The target, an Mrr-like restriction protein N-terminal domain from Burkholderiales: MKTNYSTIDHAICAAIYSGADNFTRLTTQRSVMDLADSIAGQENTQPRKGYAPVFGWRILDRRLQALRKAGRIIYKGGRWQITTTPSCDDVGGEKP

The starting nanobody: QVQLVESGGGSAQPGGSLRLSCAVSGSISGIVYSGWFRQAPGKQRELVARIKFIGNRTNYADSVKGRFTISRDNGWNTVYLQSNSLKPEDSAVYYCNVVSESEDYPLIPEYWGQGTQVTVSS

Here is the predicted structure of the unmutated complex.
């Protein structure tokens, strides 16, 4: 099954908007980390992988980079900031 | 340059104790997590214990709960693993790990020590 990231991406953007605008603060957000931990748990149950376990913080990092690459957030002065175009309020999870 | 140096490994009898230390040196701007992993021959590297910078919340592998304790000093210069009630299955190379953030880069760097051997006689 393809992982749908729209829910965690929305949660990340909402957390940034509310002031959790660096990695440390984002890791304190239950709305984000409960989702990230769940996704990490799903990845860790795949028996065909010989790779080391992933953690929720790695999932968070991957989604931050995906959001940045898509132009939805920028990193400036040690803080994440939501861009005005495109908006994080759009559903962001259907594309890889 | 950031360096992690483990110490305190060695040999132990079953039921014994070892205290592992990880000295963190170099310029590191914001530790988020620190932890201990281990790898026995022929096995995947596994989490042993992790501590989050904010709130000092800890996570432990089920196999070590109640026996191992992770801690840190106030400056995060040193991270410790107190390993009690050691068993032969605890024998492995133990690695210190640090995850940090950077004001200059959006990427989250992860740092590893070179490892220290723990051997518990059977």
């Amino acid at each position: 099954m393809k992982t749908n990231y729209s829910t965690i991406d929305h949660a990340i953007c909402a957390a940034i908007y509310s002031g959790a605008d660096n990695f440390t603060r984002l890791t304190t957000q239950r709305s984000v980390m409960d989702l990230a931990d769940s996704i990490a748990g799903q990845e860790n149950t795949q028996p065909r992988k010989g790779y080391a376990p992933v953690f929720g913080w790695r999932i968070l990092d991957r989604r931050l980079q995906a959001l940045r690459k898509a132009g939805r957030i920028i990193y400036k002065g040690g803080r994440w900031q939501i861009t005005t175009t495109p908006s994080c309020d759009d559903v962001g999870g259907e594309k890889p | 340059q950031v360096q992690l140096v483990e110490s305190g490994g060695g040999s132990a009898q079953p039921g014994g104790s070892l205290r592992l230390s990880c000295a963190v040196s170099g310029s590191i701007s914001g530790i988020v997590y620190s932890g201990w992993f281990r790898q026995a021959p022929g096995k995947q590297r596994e989490l042993v214990a992790r501590i989050k910078f904010i709130g000092n919340r800890t996570n432990y592998a089920d196999s070590v709960k109640g026996r191992f304790t992770i801690s840190r000093d106030n400056g995060w210069n040193t991270v410790y693993l107190q390993s009690n009630s050691l068993k032969p299955e605890d024998s492995a190379v133990y690695y210190c790990n640090v995850v940090s953030e950077s004001e200059d880069y959006p990427l989250i760097p992860e740092y590893w020590g070179q490892g220290t051997q723990v051997t518990v006689s059977s």

The site is largely helical, with aromatics Phe23 and Trp57 near charged Arg58, Asp61 and Arg68. Loops supply Phe55, and strands add Tyr75 and Trp80. Numbering is sequential along each chain, without an antibody scheme. Mutated residues always belong to the nanobody, and their contact partners to the target. All structures and outcomes here are computed; nothing was made or measured.

Problem: What does proline in place of Val99 do? This CDR3 valine rests against the target's Trp57.

Solution: Predicted affinity is far lower, with no reliable binding pose. Proline restricts the backbone and removes an amide hydrogen, which may distort the base of CDR3.

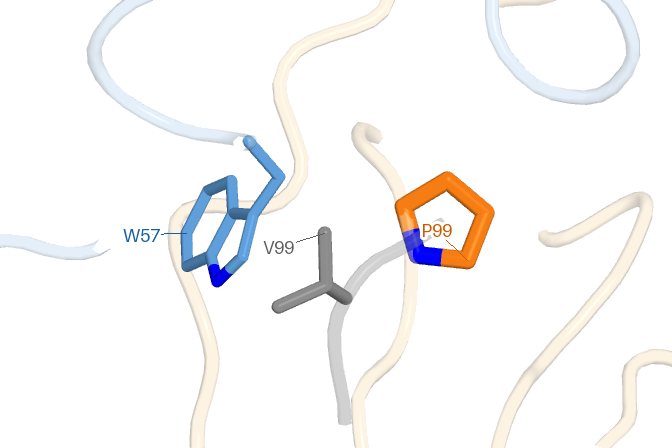
Proline replacing Val99 beside Trp57, with the old side chain gray, the new one orange and target residues blue. These views use one predicted model apiece and draw its polar contacts as dashes; a bond that most other predictions lack is treated as absent in the text.

Problem: How does tyrosine in place of Ile108 fare? The isoleucine nestles against Phe23, Trp57 and Asp61.

Solution: It brings a large predicted loss and no dependable pose. The ring is probably too bulky for this space.

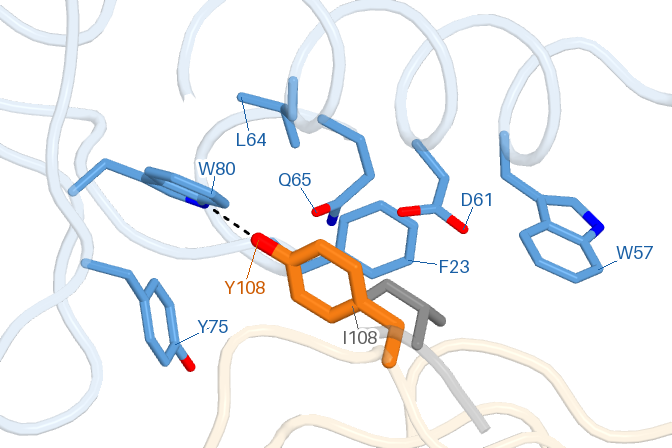
Tyrosine replacing Ile108, with target residues including Phe23, Trp57 and Asp61.

Problem: What about aspartate in place of Ile54, alanine in place of Pro106 and arginine in place of Glu110? Ile54 touches Thr24 and Thr28. Pro106 lies against Arg68, Tyr75 and Trp80, and its backbone hydrogen-bonds to Gln65. Glu110 touches Trp57 and forms a salt bridge with Arg58.

Solution: Predicted affinity is much lower, and placement is uncertain. Lost packing or repulsion from the target's Arg58 could contribute, but neither is isolated.

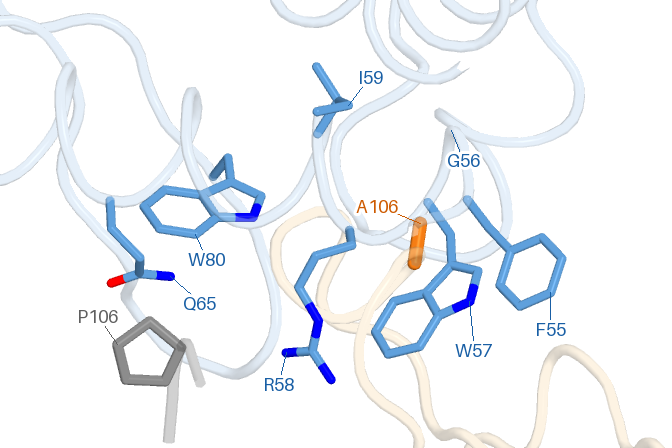
Alanine replacing Pro106, overlaid on the earlier pose, with target residues including Gln65 and Trp80.

Problem: What follows from asparagine in place of Tyr33, methionine in place of Arg50 and histidine in place of Leu107? Tyr33 meets Trp57, Arg50 grazes Phe55 and Trp57, and Leu107 touches Gln65.

Solution: A large predicted loss follows, without a trustworthy pose. Removing the ring at 33 is one possible cause among three.

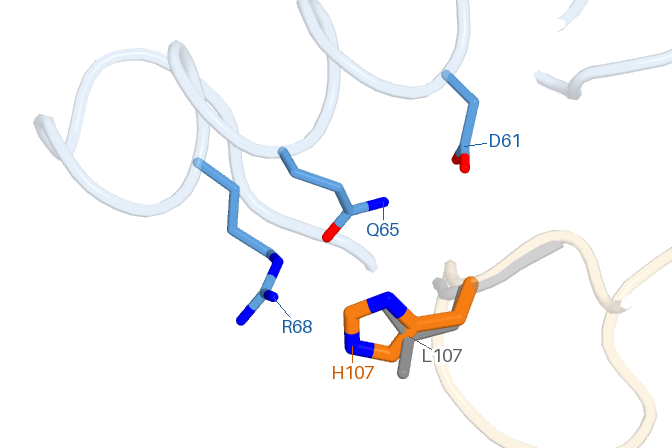
Histidine replacing Leu107 near the target's Asp61, Gln65 and Arg68.

Problem: How about glutamate in place of Tyr33, methionine in place of Arg57 and asparagine in place of Leu107? Tyr33 and Leu107 contact Trp57 and Gln65 respectively, while the nanobody's Arg57 sits near the target's like-charged Arg30.

Solution: This mutant has far lower predicted affinity and no settled pose. Any relief of repulsion may be outweighed by lost packing.

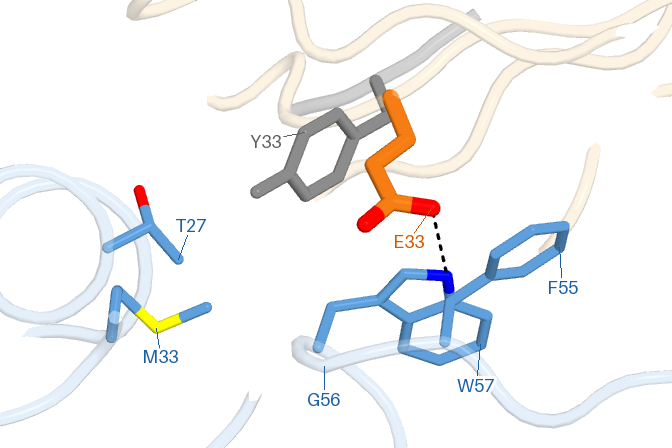
Glutamate replacing Tyr33, with target residues including Thr27 and Trp57.

Problem: What does serine in place of Glu110 do alone? The glutamate pairs with Arg58 and leans on Trp57.

Solution: The predicted loss is large, and the complex cannot be modelled reliably. Short, neutral serine probably sacrifices both interactions.

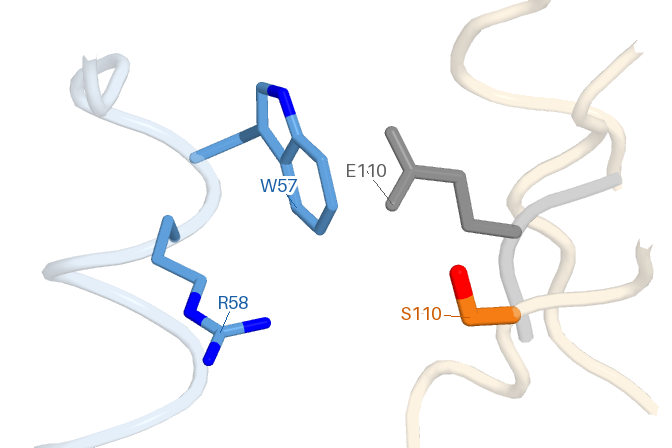
Serine replacing Glu110 beside the target's Trp57 and Arg58.

Problem: What happens with glutamate in place of Tyr105, a CDR3 residue that only brushes Tyr75?

Solution: Predicted affinity is higher, and this mutant becomes the current lead. Glutamate also just brushes Tyr75, while the nanobody's Gln44 moves its hydrogen bond from the target's Gly50 backbone to that of Arg48. The contacts don't explain the gain, though a negative charge may suit the target's nearby Arg68.

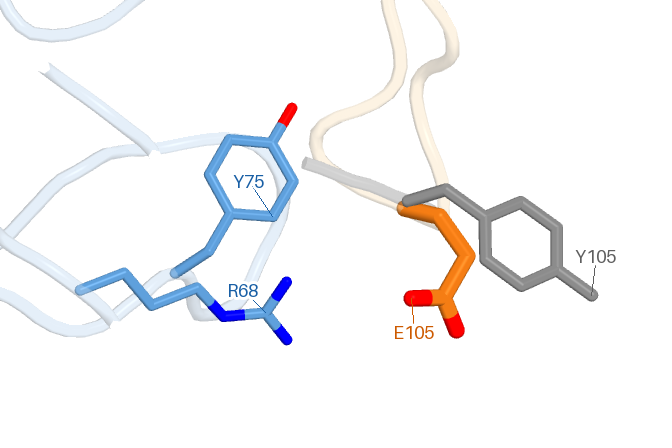
Glutamate replacing Tyr105 near the target's Arg68 and Tyr75.

Problem: How does arginine in place of Leu107 fare? In the current lead, the leucine has no consistent contact.

Solution: A predicted gain makes this the current lead, with Glu105 retained. Arginine forms a salt bridge with Asp61 and lies along Gln65, so its reach and charge probably suit this polar patch. Elsewhere, the nanobody adds packing against Phe23 and Phe55 but loses hydrogen bonds from its Gln44 and Ser102.

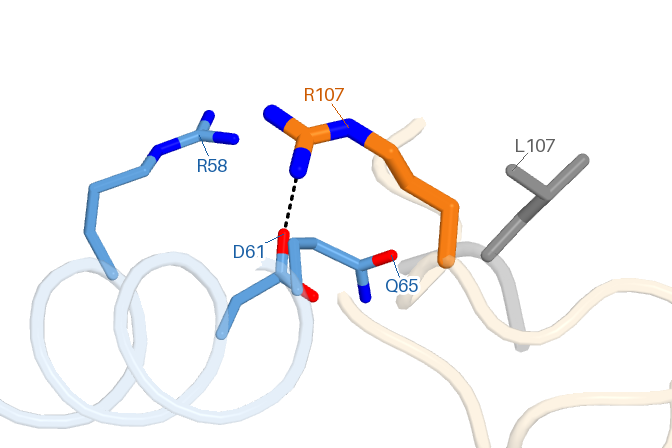
Arginine replacing Leu107 near the target's Arg58, Asp61 and Gln65.

Problem: What comes of asparagine in place of Tyr33, valine in place of Ile54 and tyrosine in place of Asp104? Tyr33 now touches Phe23 and Trp57, Ile54 touches Thr28, and Asp104 skims Tyr75.

Solution: Predicted affinity is much lower. Asn33 hardly reaches Trp57, Val54 keeps Thr28, and Tyr104 finds no steady partner. The nanobody's Lys52 also loses its hydrogen bond to Thr27. Lost aromatic packing is a plausible cause, though not isolated.

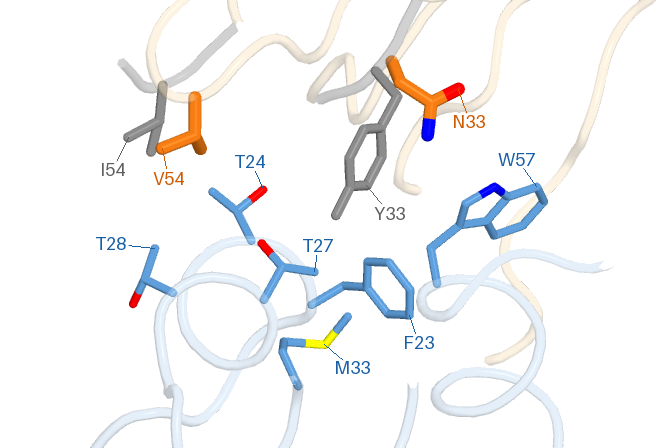
Asparagine replacing Tyr33 and valine replacing Ile54, with target residues including Phe23, Thr28 and Trp57.

Problem: What about arginine alone in place of Tyr33, whose ring contacts Phe23 and Trp57?

Solution: The result is a large predicted loss with no credible pose. A flexible, charged chain seems a poor substitute against these aromatics.

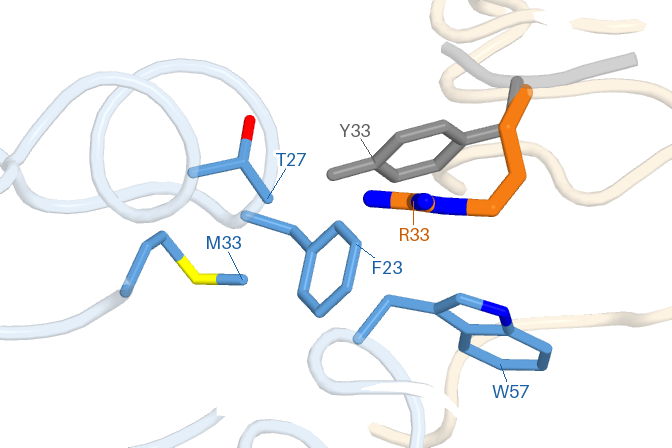
Arginine replacing Tyr33, with target residues including Phe23 and Trp57.

Problem: And aspartate in place of Tyr33, beside the same two target rings?

Solution: Predicted affinity is again far lower, and the pose unresolved. Since both charges lose, this spot likely needs a broad nonpolar surface.

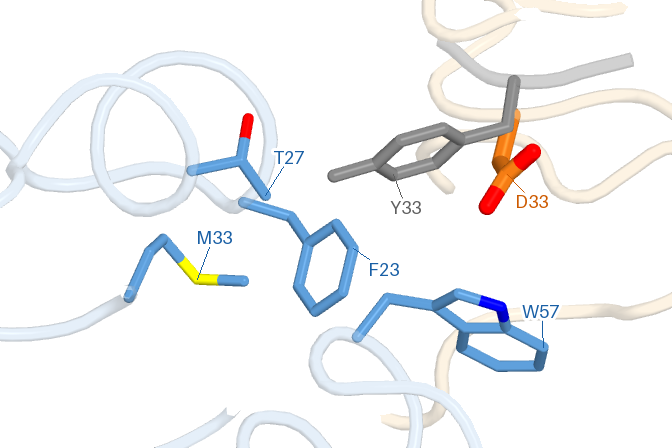
Aspartate replacing Tyr33, with target residues including Phe23 and Trp57.

Problem: What does tyrosine in place of Asp104 do by itself? The aspartate only skims Tyr75.

Solution: Predicted affinity is about the same, so the current lead stays. Tyrosine also skims Tyr75, and neighboring residues gain backbone hydrogen bonds while some packing against Phe23 and Phe55 disappears. This side chain seems peripheral.

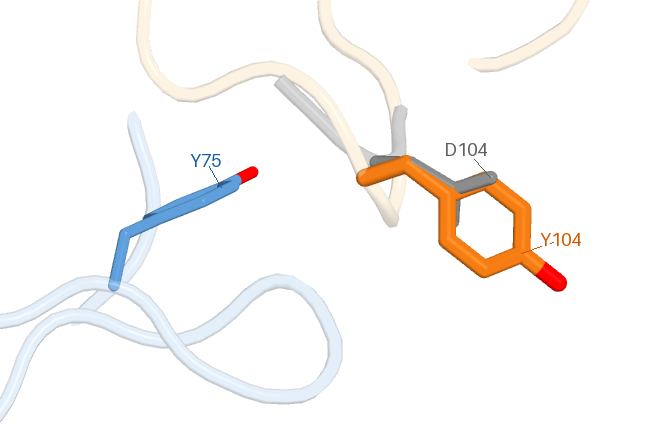
Tyrosine replacing Asp104 beside the target's Tyr75.

Problem: What happens with tyrosine back in place of Glu105, which lightly touches Tyr75?

Solution: The reversal gives a large predicted loss. Tyrosine's contact is equally faint, so the contacts offer no explanation, but both directions of the swap favor glutamate.

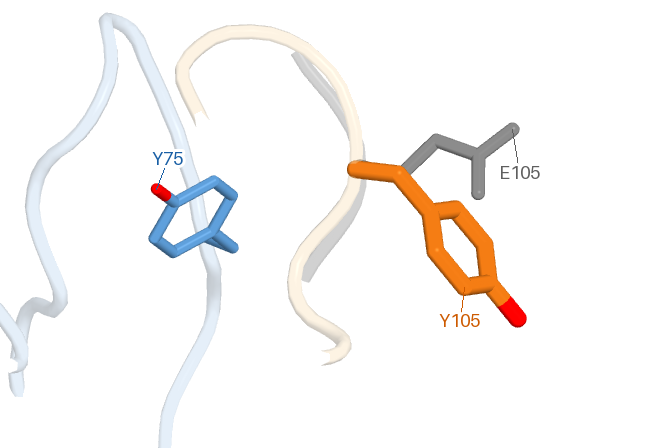
Tyrosine replacing Glu105 beside the target's Tyr75.

Problem: How does alanine in place of Ser102 fare? The serine currently just grazes Tyr75.

Solution: Predicted affinity is essentially unchanged, and the mutation is not kept. Alanine hydrogen-bonds to Tyr75 through its backbone, suggesting that the serine hydroxyl is dispensable.

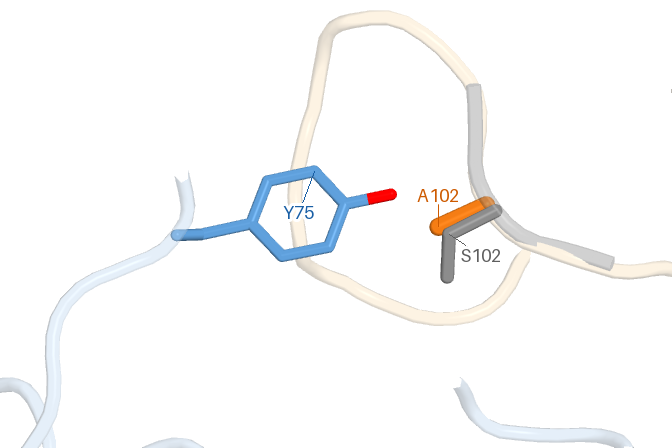
Alanine replacing Ser102 beside the target's Tyr75.

Problem: What about phenylalanine in place of Tyr33, arginine in place of Lys52 and valine in place of Ile54? Tyr33 contacts Phe23 and Trp57, Lys52 hydrogen-bonds to the Thr27 backbone, and Ile54 touches Thr28.

Solution: Predicted affinity is higher, and all three enter the current lead. Phe33 rests against Thr27 and Trp57, Arg52 keeps the hydrogen bond and adds contact with Thr28, and Val54 meets Thr24. The nanobody's Ser102 and Glu103 gain backbone hydrogen bonds to Tyr75 and Gly78 respectively, though Glu103 loses one to Tyr75. Keeping a ring while refitting its neighbors may help, but no single mutation can be credited.

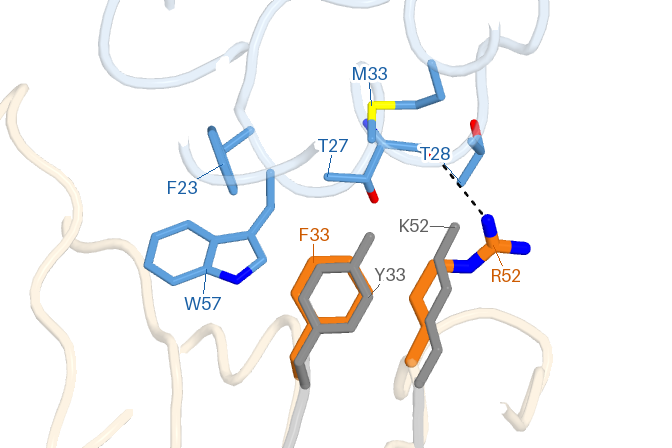
Phenylalanine replacing Tyr33 and arginine replacing Lys52, with target residues including Thr27, Thr28 and Trp57.

Problem: What follows from serine in place of Gly30, lysine in place of Glu101 and proline in place of Ile108? Gly30 has no steady contact. Glu101 touches Asn22 and Phe23, and hydrogen-bonds to the Phe23 and Thr24 backbones and the Thr24 side chain. Ile108 meets Phe23, Trp57 and Asp61.

Solution: The predicted loss is large. Ser30 stays out of contact and Pro108 keeps the same partners, but Lys101 merely brushes Thr24. Lysine cannot accept hydrogen bonds as glutamate does, making it the likeliest cause, though it is not tried alone.

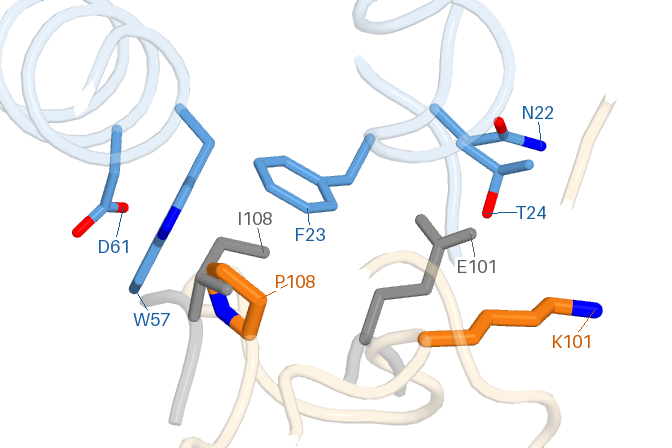
Proline replacing Ile108 and lysine replacing Glu101, with target residues including Phe23, Thr24 and Trp57.

The best design overall carries Phe33, Arg52, Val54, Glu105 and Arg107, with a confidently modelled interface and far higher predicted affinity than the start: QVQLVESGGGSAQPGGSLRLSCAVSGSISGIVFSGWFRQAPGKQRELVARIRFVGNRTNYADSVKGRFTISRDNGWNTVYLQSNSLKPEDSAVYYCNVVSESEDEPRIPEYWGQGTQVTVSS

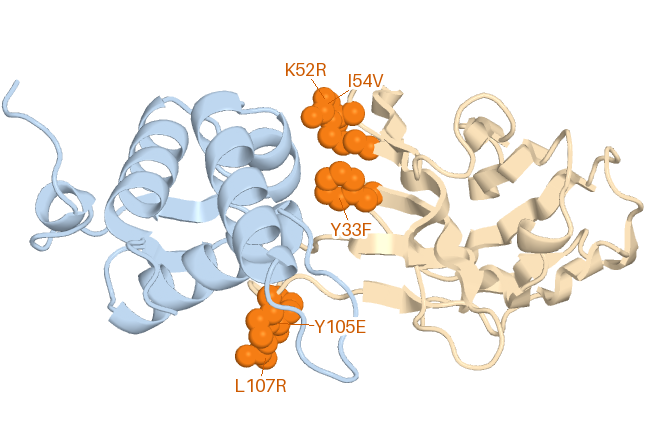
The final complex, with the target pale blue, the nanobody pale orange and changed side chains as orange spheres.

For this target, the predictions favor nonpolar cover over Phe23 and Trp57: an aromatic at nanobody position 33, valine at 99 and isoleucine at 108. They favor keeping Glu101 for hydrogen bonds around the target's Thr24, and Glu110 opposite its Arg58. The nanobody's Pro106 sits against Tyr75 and Trp80, its Arg52 and Val54 cover the threonine patch, and its Phe37 and Leu47 meet Phe55, though none is tested alone.

Glutamate beats tyrosine at nanobody position 105, and arginine beats leucine at 107. In the final model, however, Arg107 touches Gln65 and lies near the like-charged Arg68, without its Asp61 salt bridge, so that pairing is uncertain. Positions 102 and 104 look tolerant. The predictions argue against charge at 33, proline at 99, a bulky ring at 108 and removing the acid at 110 or, less certainly, 101.